A binder for this site on flavodoxin has to cover exposed nonpolar side chains while accommodating the many arginines and lysines around them. Nonpolar groups gain from being shielded from water, whereas charged groups are costly to bury without a partner, and one small protein must deal with both.

The target sequence is: MRILVVFESMFGATEEVAKAIGKGLAGAASPEVVNVDEAPRDLTGVGLLVVGGPTHVHGMSRRATRKSAADQVDYPTRSRTGVREWLDSLDEVPAKLAAAAFDTRIDKPRVFTGAASLGVAKRLRRHGCRLVLPAESFFVGTESIDAGPEPGEPERAEAWGAALGAALVRAGS

The starting design, a minibinder of 73 residues in four helices, is: QSYEEDFRDFKRRVEFLVRMYEELGLEVDDEDLDEFMRRNGVDPDKFLEEFGKDMKRFGEDEEFFRRYERRYR

The two are predicted to dock like this:
């Protein structure tokens, strides 16, 4: 079974979460953890699709918010495009493809941040995917622009990855 | 504009977002948000740009944010 974890990350925190999710999934299968910039548009043969990105002001990043973030540093951001655009670009998605959505966000109430995973989840459903767990948020620090996940969040992401693998086995049984 | 005037504008934007969540529920995504804003005569890009600046400027006021944790976690 092919497992694909597609992430968007500006400064690394979401990439760390995606890799931790992949580590949790590795108990069940060997996942491919890929930057959205390199993600395939043809999902033939994929048995589980996990998609996630950073929350940019109430949702998935937009061209303007990615530019604003990139302007704050003097090096290239990890991802140059976003999961919104990638999801909108998909041509053929296997019927009832098992999927899951995640995001990263600062640890503030959702009225202030939104949660990008909700937009990811909606688009996955629109493509006919079957979500195997509720959309999930992982919290990141605010001490610097490149702050990583909050303490405990990599472990929680790994546990969530293991839960995805378990949920997939139960559905397949 | 003064700090106090900017904070009042921030609070107004928060109240607008609270109204959105009250009308649409807690599963609001970016498409729901864009539709709500356009329906109310608000440009989503401009609103979100200004709100992003608000969050940077006022984000350290932990007591203000704590008021919303129970409902909007």
């Amino acid at each position: 079974m092919r497992i694909l974890v597609v992430f968007e990350s500006m400064f690394g925190a979401t990439e760390e979460v995606a890799k931790a999710i992949g580590k949790g999934l590795a108990g069940a299968a060997s996942p491919e953890v890929v930057n959205v910039d390199e993600a395939p548009r043809d999902l033939t043969g994929v048995g589980l699709l996990v998609v996630g990105g950073p929350t940019h002001v109430h949702g998935m990043s937009r061209r303007a918010t990615r530019k604003s973030a990139a302007d704050q540093v003097d090096y290239p951001t990890r991802s140059r495009t976003g999961v919104r655009e990638w999801l909108d670009s998909l041509d053929e998605v296997p019927a009832k493809l098992a999927a899951a959505a995640f995001d990263t966000r600062i640890d503030k109430p959702r009225v202030f941040t939104g949660a990008a995973s909700l937009g990811v989840a909606k688009r996955l459903r629109r493509h006919g995917c079957r979500l195997v767990l509720p959309a999930e948020s992982f919290f990141v620090g605010t001490e610097s622009i490149d702050a990583g996940p909050e303490p405990g969040e990599p472990e929680r992401a790994e546990a969530w990855g293991a839960a995805l693998g378990a949920a997939l086995v139960r559905a397949g049984s | 504009q003064s700090y106090e005037e900017d904070f009042r504008d921030f609070k107004r934007r928060v109240e607008f977002l609270v109204r959105m969540y009250e009308e649409l529920g807690l599963e609001v995504d970016d498409e729901d948000l864009d539709e709500f804003m356009r329906r109310n005569g608000v440009d989503p890009d401009k609103f979100l740009e200004e709100f992003g600046k608000d969050m940077k400027r006022f984000g350290e006021d932990e007591e203000f944010f704590r008021r919303y944790e129970r409902r909007y976690r």

All structures and outcomes described here are computational predictions, and none has been checked by experiment.

In the starting complex, nonpolar side chains from the binder's first, third and fourth helices gather around the target's Pro109, Val111, Phe112 and His58. An acidic stretch of the binder, from Asp29 through Asp34, faces the target's Arg62, Arg84, Lys122, Arg123 and Arg126. Each mutant carries one or more swaps in the binder, and is both made from and compared with the best design so far.

The swap of Tyr21 to Phe is predicted to be harmless but brings no gain, so it is not kept. In the first helix, the tyrosine donates a hydrogen bond to the backbone of target Arg110 and rests against Val111. Phenylalanine loses that bond but touches the target's His58, Arg110 and Val111, which may compensate.

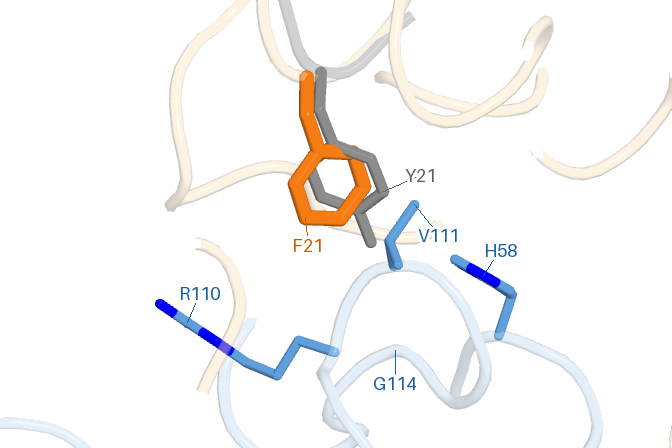
Tyr21 to Phe, with the old side chain in gray, the new one in orange, and target His58, Arg110, Val111 and Gly114 in blue. Dashes in these pictures mark polar contacts in a single prediction; the text goes by what most predictions agree on, which may be fewer bonds.

A mutant combining Asp30 to Leu, Asp32 to Gly and Tyr72 to Trp is inferior by the score. The second helix gives up the salt bridges that these aspartates make with target Arg84, Arg123 and Lys122, while tryptophan preserves the contacts of Tyr72. Lost charge pairing is a plausible cause, although glycine could also loosen the helix.

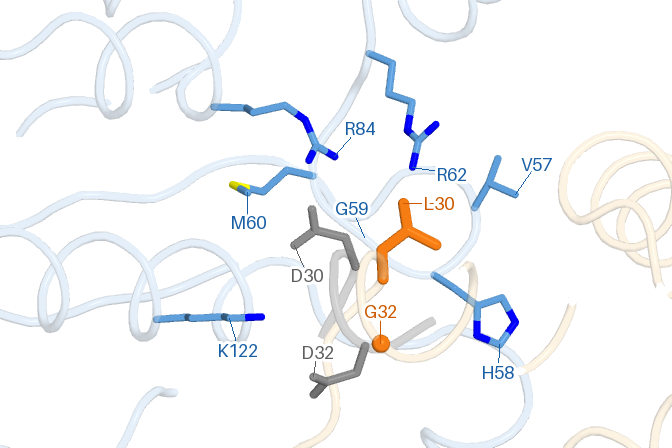
Asp30 to Leu and Asp32 to Gly, near target His58, Gly59, Arg84 and Lys122.

Changing Phe51 to Asn is predicted to be harmful. From the third helix, the phenyl ring lies against target His58 and Phe112, which the shorter, polar asparagine only grazes. The swap probably leaves this part of the target poorly covered.

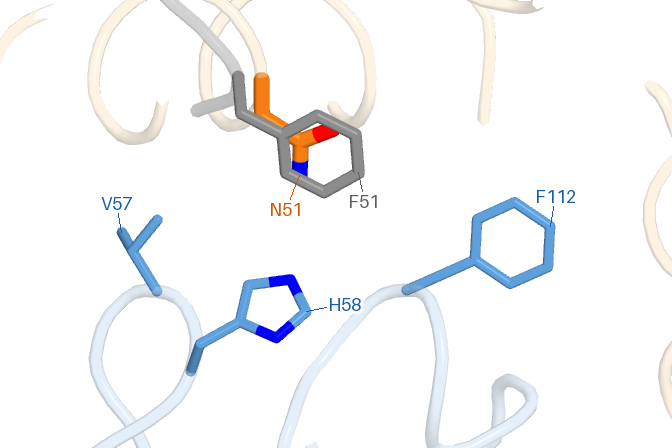
Phe51 to Asn, beside target Val57, His58 and Phe112.

Together, Leu26 to Ile, Asp32 to Glu and Asp34 to Glu leave the score about level and are not retained. Loop residue 26 keeps its backbone hydrogen bond to target Arg110 and adds side-chain contact there. Binder Glu34 still pairs with target Arg62, but Glu32 scarcely reaches target Lys122. Small gains and losses may cancel.

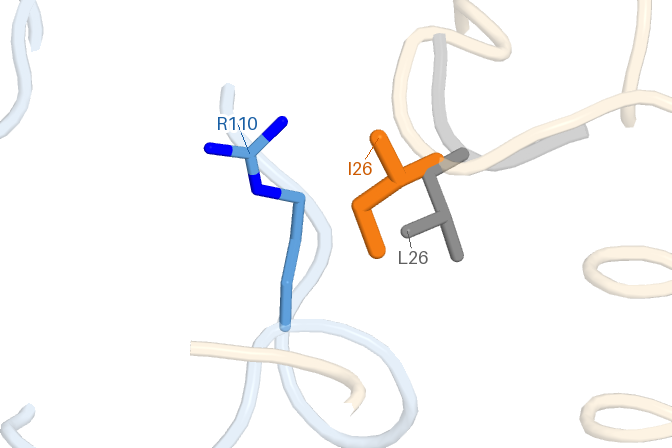
Leu26 to Ile, next to target Arg110.

The mutant with Phe65 to Ile is superior by the score and becomes the best design so far. In the fourth helix, phenylalanine contacts target Lys108 and Phe112; isoleucine keeps both and also reaches Pro109. Elsewhere, binder Glu60 gains a salt bridge to target Lys108, while binder Leu17 leaves target His58. The branched side chain seems to fit this surface better than a flat ring.

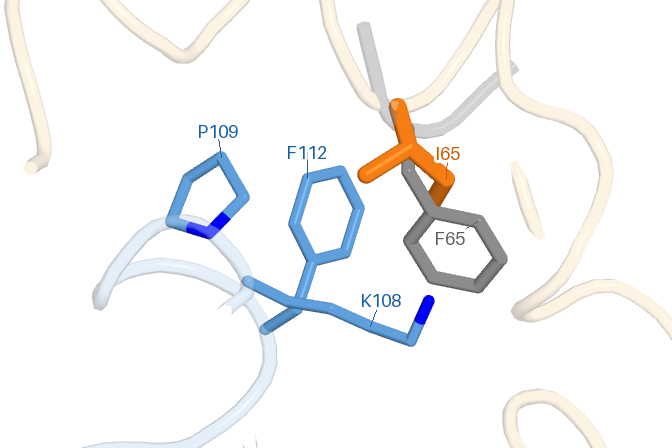
Phe65 to Ile, with target Lys108, Pro109 and Phe112.

Combining Val14 to Phe, Met55 to Ile, Ile65 to Val and Tyr72 to Lys is predicted to be very harmful. Binder Lys72 lacks the tyrosine's contact with target Val111 and its backbone bond to Arg110. Binder residues 55 and 65 both withdraw from target Lys108, and Val65 also leaves target Pro109. Although the new Phe14 reaches target Val111, binder Phe10 and Phe51 lose target Phe112. The whole nonpolar cluster appears disturbed, and no single swap can be blamed.

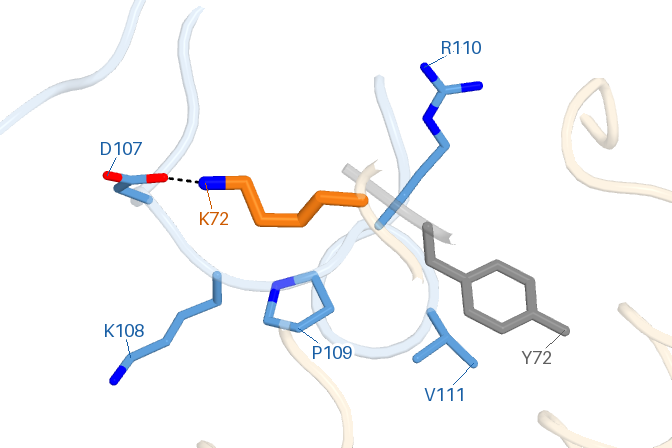
Tyr72 to Lys, alongside the target segment from Asp107 through Val111.

With Glu31 to Gln, Tyr68 to Val and Arg73 to His, the design is far inferior by the score. Binder Glu31 forms salt bridges with target Lys122, Arg123 and Arg126, whereas neutral glutamine offers only a hydrogen bond to Arg126. Valine at 68 retains target Phe112 but cannot span Pro109 and Val111 as tyrosine does. These losses probably matter more than the swap of binder Arg73, whose contacts are already marginal.

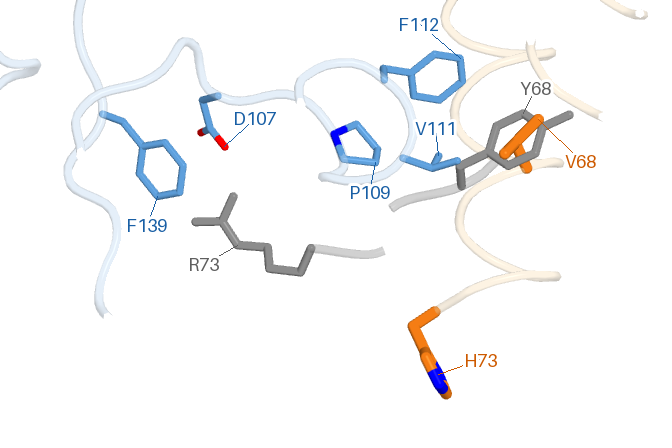
Tyr68 to Val and Arg73 to His, with target Asp107, Pro109, Val111, Phe112 and Phe139.

On its own, Phe51 to Tyr is predicted to be strongly harmful. The ring still meets target His58 and Phe112, and the added hydroxyl bonds to the backbone of Phe112. Around target His58, binder Leu48 loses contact while Leu17 and Tyr21 gain it. These contacts do not explain so large a decline.

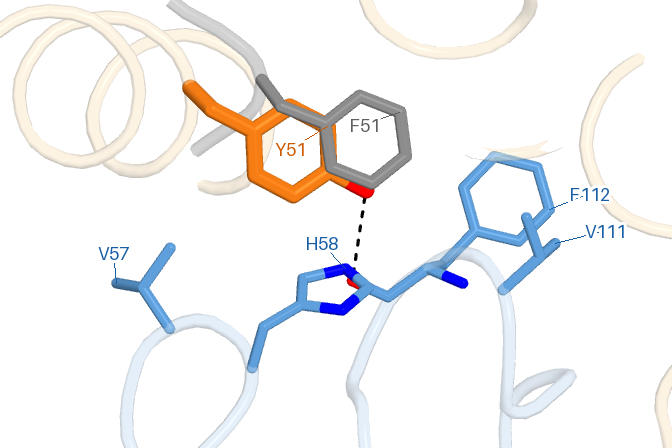
Phe51 to Tyr, among target Val57, His58, Val111 and Phe112.

The mutant carrying Asp30 to Asn, Glu31 to Pro, Phe51 to Leu and Glu69 to Leu is greatly inferior by the score. It cannot be placed reliably on the target, so its new contacts are unknown. The swaps remove acids that pair with target Arg84, Lys122, Arg123 and Arg126, put proline into the second helix and shrink a side chain facing target Phe112; any of these could contribute.

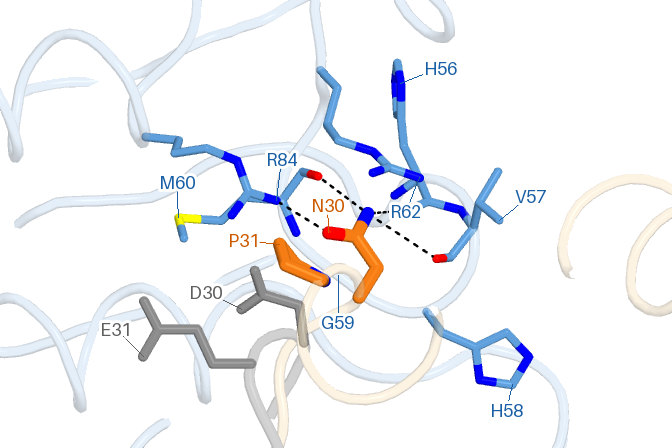
Asp30 to Asn and Glu31 to Pro, with target residues including His58, Arg62 and Arg84.

Introducing Tyr21 to Phe, Val28 to Pro and Glu60 to Gly is predicted to be helpful, and all three swaps are carried forward. Residue 21 trades its hydrogen bond to target Arg110 for packing against that residue. Proline, like valine, only brushes target Leu118, and glycine forfeits the salt bridge to target Lys108. Since Phe21 alone is neutral in the starting design, the gain may involve the shapes that proline and glycine allow in their loops, but the contacts do not settle this.

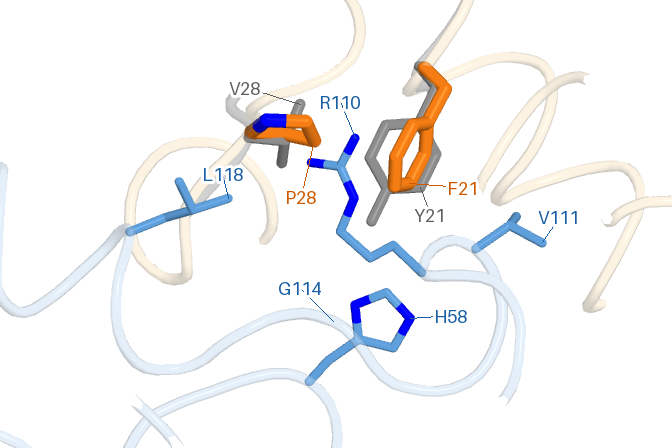
Tyr21 to Phe and Val28 to Pro, near target His58, Arg110, Val111 and Leu118.

A large loss is predicted for Asp30 to Gln, Met55 to Tyr, Tyr68 to Ile and Glu69 to Phe. No dependable model of the complex emerges. Before the swaps, Asp30 pairs with target Arg84 and Arg123, while the other three residues between them cover target Pro109, Val111 and Phe112. Altering the charged and nonpolar regions at once may leave neither able to position the binder.

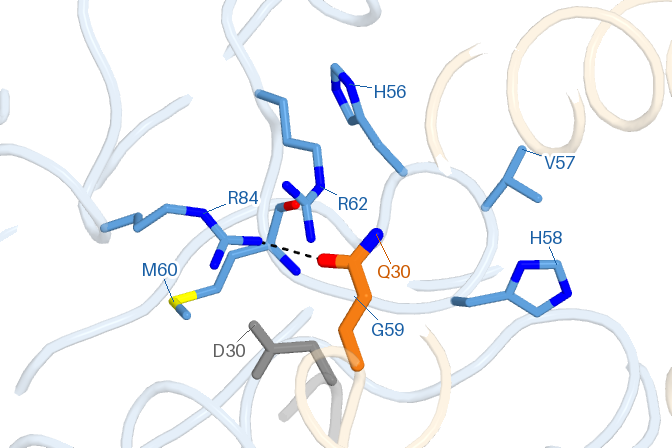
Asp30 to Gln, with target residues including His58, Met60, Arg62 and Arg84.

The single swap of Val14 to Asn is far inferior by the score. Valine in the first helix sits against target Phe112, and with asparagine the binder's placement becomes uncertain. An amide among nonpolar neighbors probably lacks hydrogen-bond partners, which could unsettle both the pocket for Phe112 and the binder's own fold.

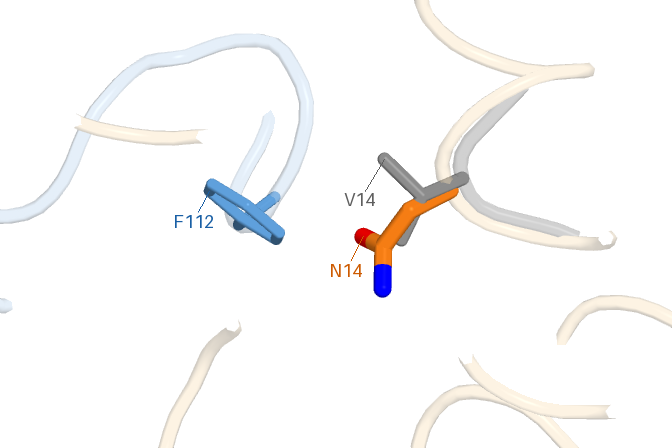
Val14 to Asn beside target Phe112, with the mutant superimposed on the earlier design's pose.

Leu26 to Asp, Phe51 to Tyr, Ile65 to Phe and Tyr72 to Phe are jointly predicted to be very harmful. Residue 26 keeps its backbone bond to target Arg110, and Tyr51 again bonds to the backbone of target Phe112. However, residue 65 loses target Lys108 and Pro109, and residue 72 loses its backbone bond to target Arg110. Binder Phe10, Met55 and Phe64 also part from target Phe112, suggesting a looser enclosure of that ring.

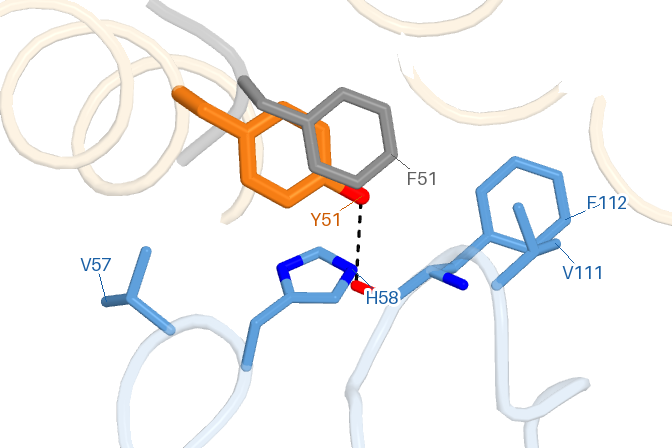
Phe51 to Tyr in this mutant, with target Val57, His58, Val111 and Phe112.

Arg8 to Glu, Phe16 to Leu, Leu26 to Asn and Phe51 to Tyr give a mutant that is superior by the score and becomes the best design so far. Residues 8 and 16, in the first helix, have no lasting contact with the target before or after, and Asn26 preserves the backbone bond to target Arg110. Tyr51 leaves target His58 but lies against Phe112 and bonds to its backbone, while binder Leu48 gains contact with target Arg62.

Because the same tyrosine bond appears in two much poorer mutants, it cannot by itself account for the gain. The accompanying swaps may help the binder accommodate Tyr51, or Glu8 may improve its overall charge against a basic site, but their effects cannot be separated.

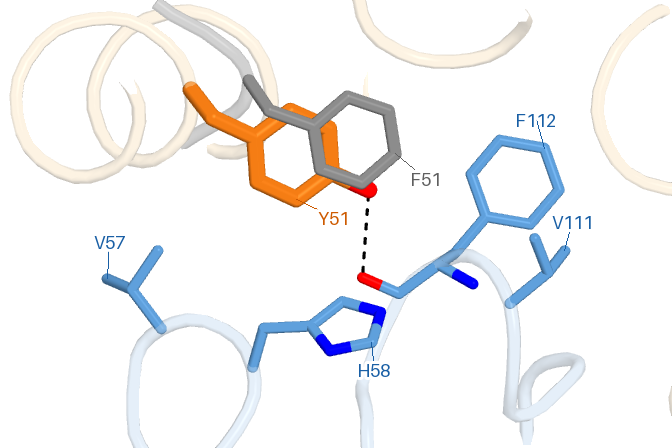
Phe51 to Tyr, shown against target Val57, His58, Val111 and Phe112.

The combination of Leu17 to Tyr, Phe21 to Tyr, Glu31 to Asp and Asp45 to His is predicted to be severely harmful. Aspartate at 31 keeps the charge but is shorter, pairing with target Arg123 and no longer with Lys122 or Arg126; binder Asp30 also loses its bridge to Arg123. Tyr17 adds contact with target Val111, Tyr21 largely disengages, and His45 loses a faint contact with target Arg62. Reduced reach at 31 and crowding in the first helix are both possible causes.

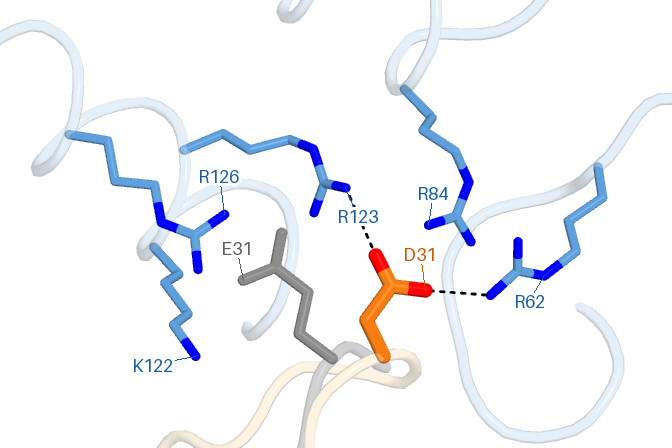
Glu31 to Asp, with target Arg62, Arg84, Lys122, Arg123 and Arg126.

Swapping Lys56 to His, Gly59 to Gln and Glu62 to Ala makes the design inferior by the score. Target Lys108 loses both its hydrogen bond to the backbone of binder Gly59 and its salt bridge with binder Glu62. This seems more consequential than the loss of the glancing contacts between Lys56 and the target's Ser68 and Gln72.

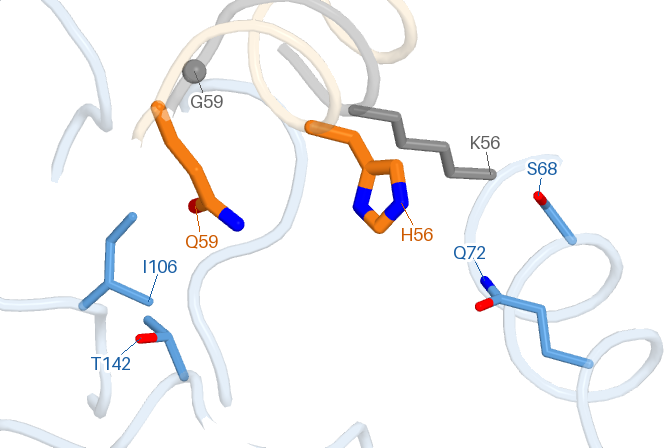
Gly59 to Gln and Lys56 to His, near target Ser68, Gln72, Ile106 and Thr142.

Changing Pro28 to Gln is predicted to be harmful. Either residue only skims target Leu118, but with glutamine, binder Glu27 loses contact with Leu118 and binder Leu48 with target Arg62. Proline may therefore act indirectly, by restraining the loop that leads into the acidic stretch.

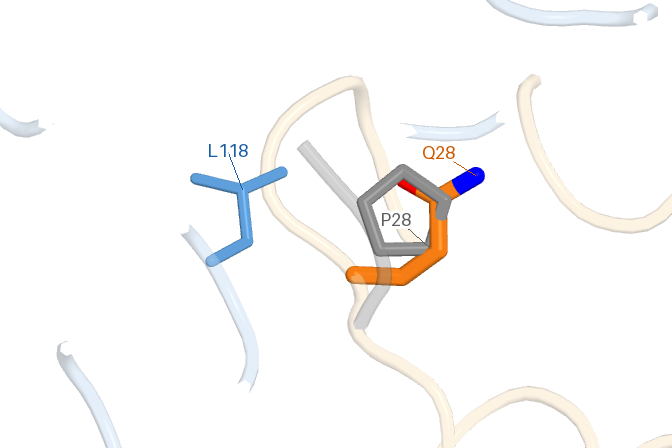
Pro28 to Gln, beside target Leu118.

The best design overall carries Arg8 to Glu, Phe16 to Leu, Tyr21 to Phe, Leu26 to Asn, Val28 to Pro, Phe51 to Tyr, Glu60 to Gly and Phe65 to Ile. It is far superior to the start by the score, and its interface is predicted with confidence.

Its sequence is: QSYEEDFEDFKRRVELLVRMFEELGNEPDDEDLDEFMRRNGVDPDKFLEEYGKDMKRFGGDEEFIRRYERRYR

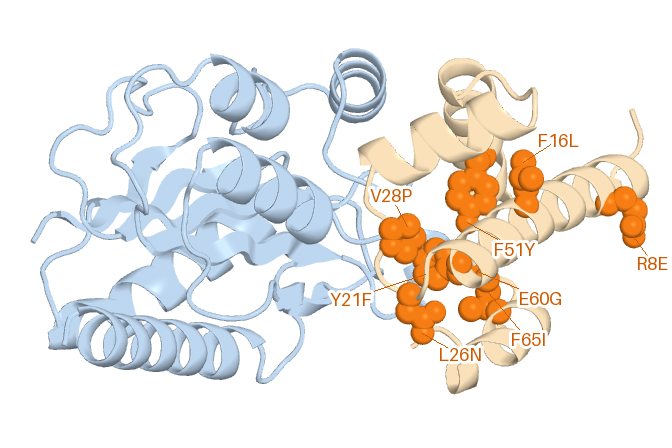
The final complex, with the target in pale blue, the binder in pale orange, and side chains that differ from the start as orange spheres.

The predictions favor a binder that surrounds target Phe112 with nonpolar and aromatic side chains, here Phe10, Val14, Tyr51, Met55, Phe64, Ile65 and Tyr68, and extends that cover to target Val111 through Phe21 and Tyr72. Single swaps support valine over asparagine at 14, isoleucine over phenylalanine at 65, and phenylalanine over asparagine at 51. Tyrosine at 51 depends on its setting and is favored only alongside particular other swaps.

Around this core, the favored designs place binder Asp29, Asp30, Glu31, Asp32 and Asp34 opposite the target's arginines and Lys122, and binder Gly59 and Glu62 beside target Lys108. They also keep backbone bonds from binder positions 26 and 72 to target Arg110, with proline preferred to glutamine at 28. The predictions argue against small polar residues in the nonpolar pocket and, on the weaker evidence of combined swaps, against neutralizing the acids at binder positions 30, 31 and 62, shortening Glu31, or removing the rings at 68 and 72.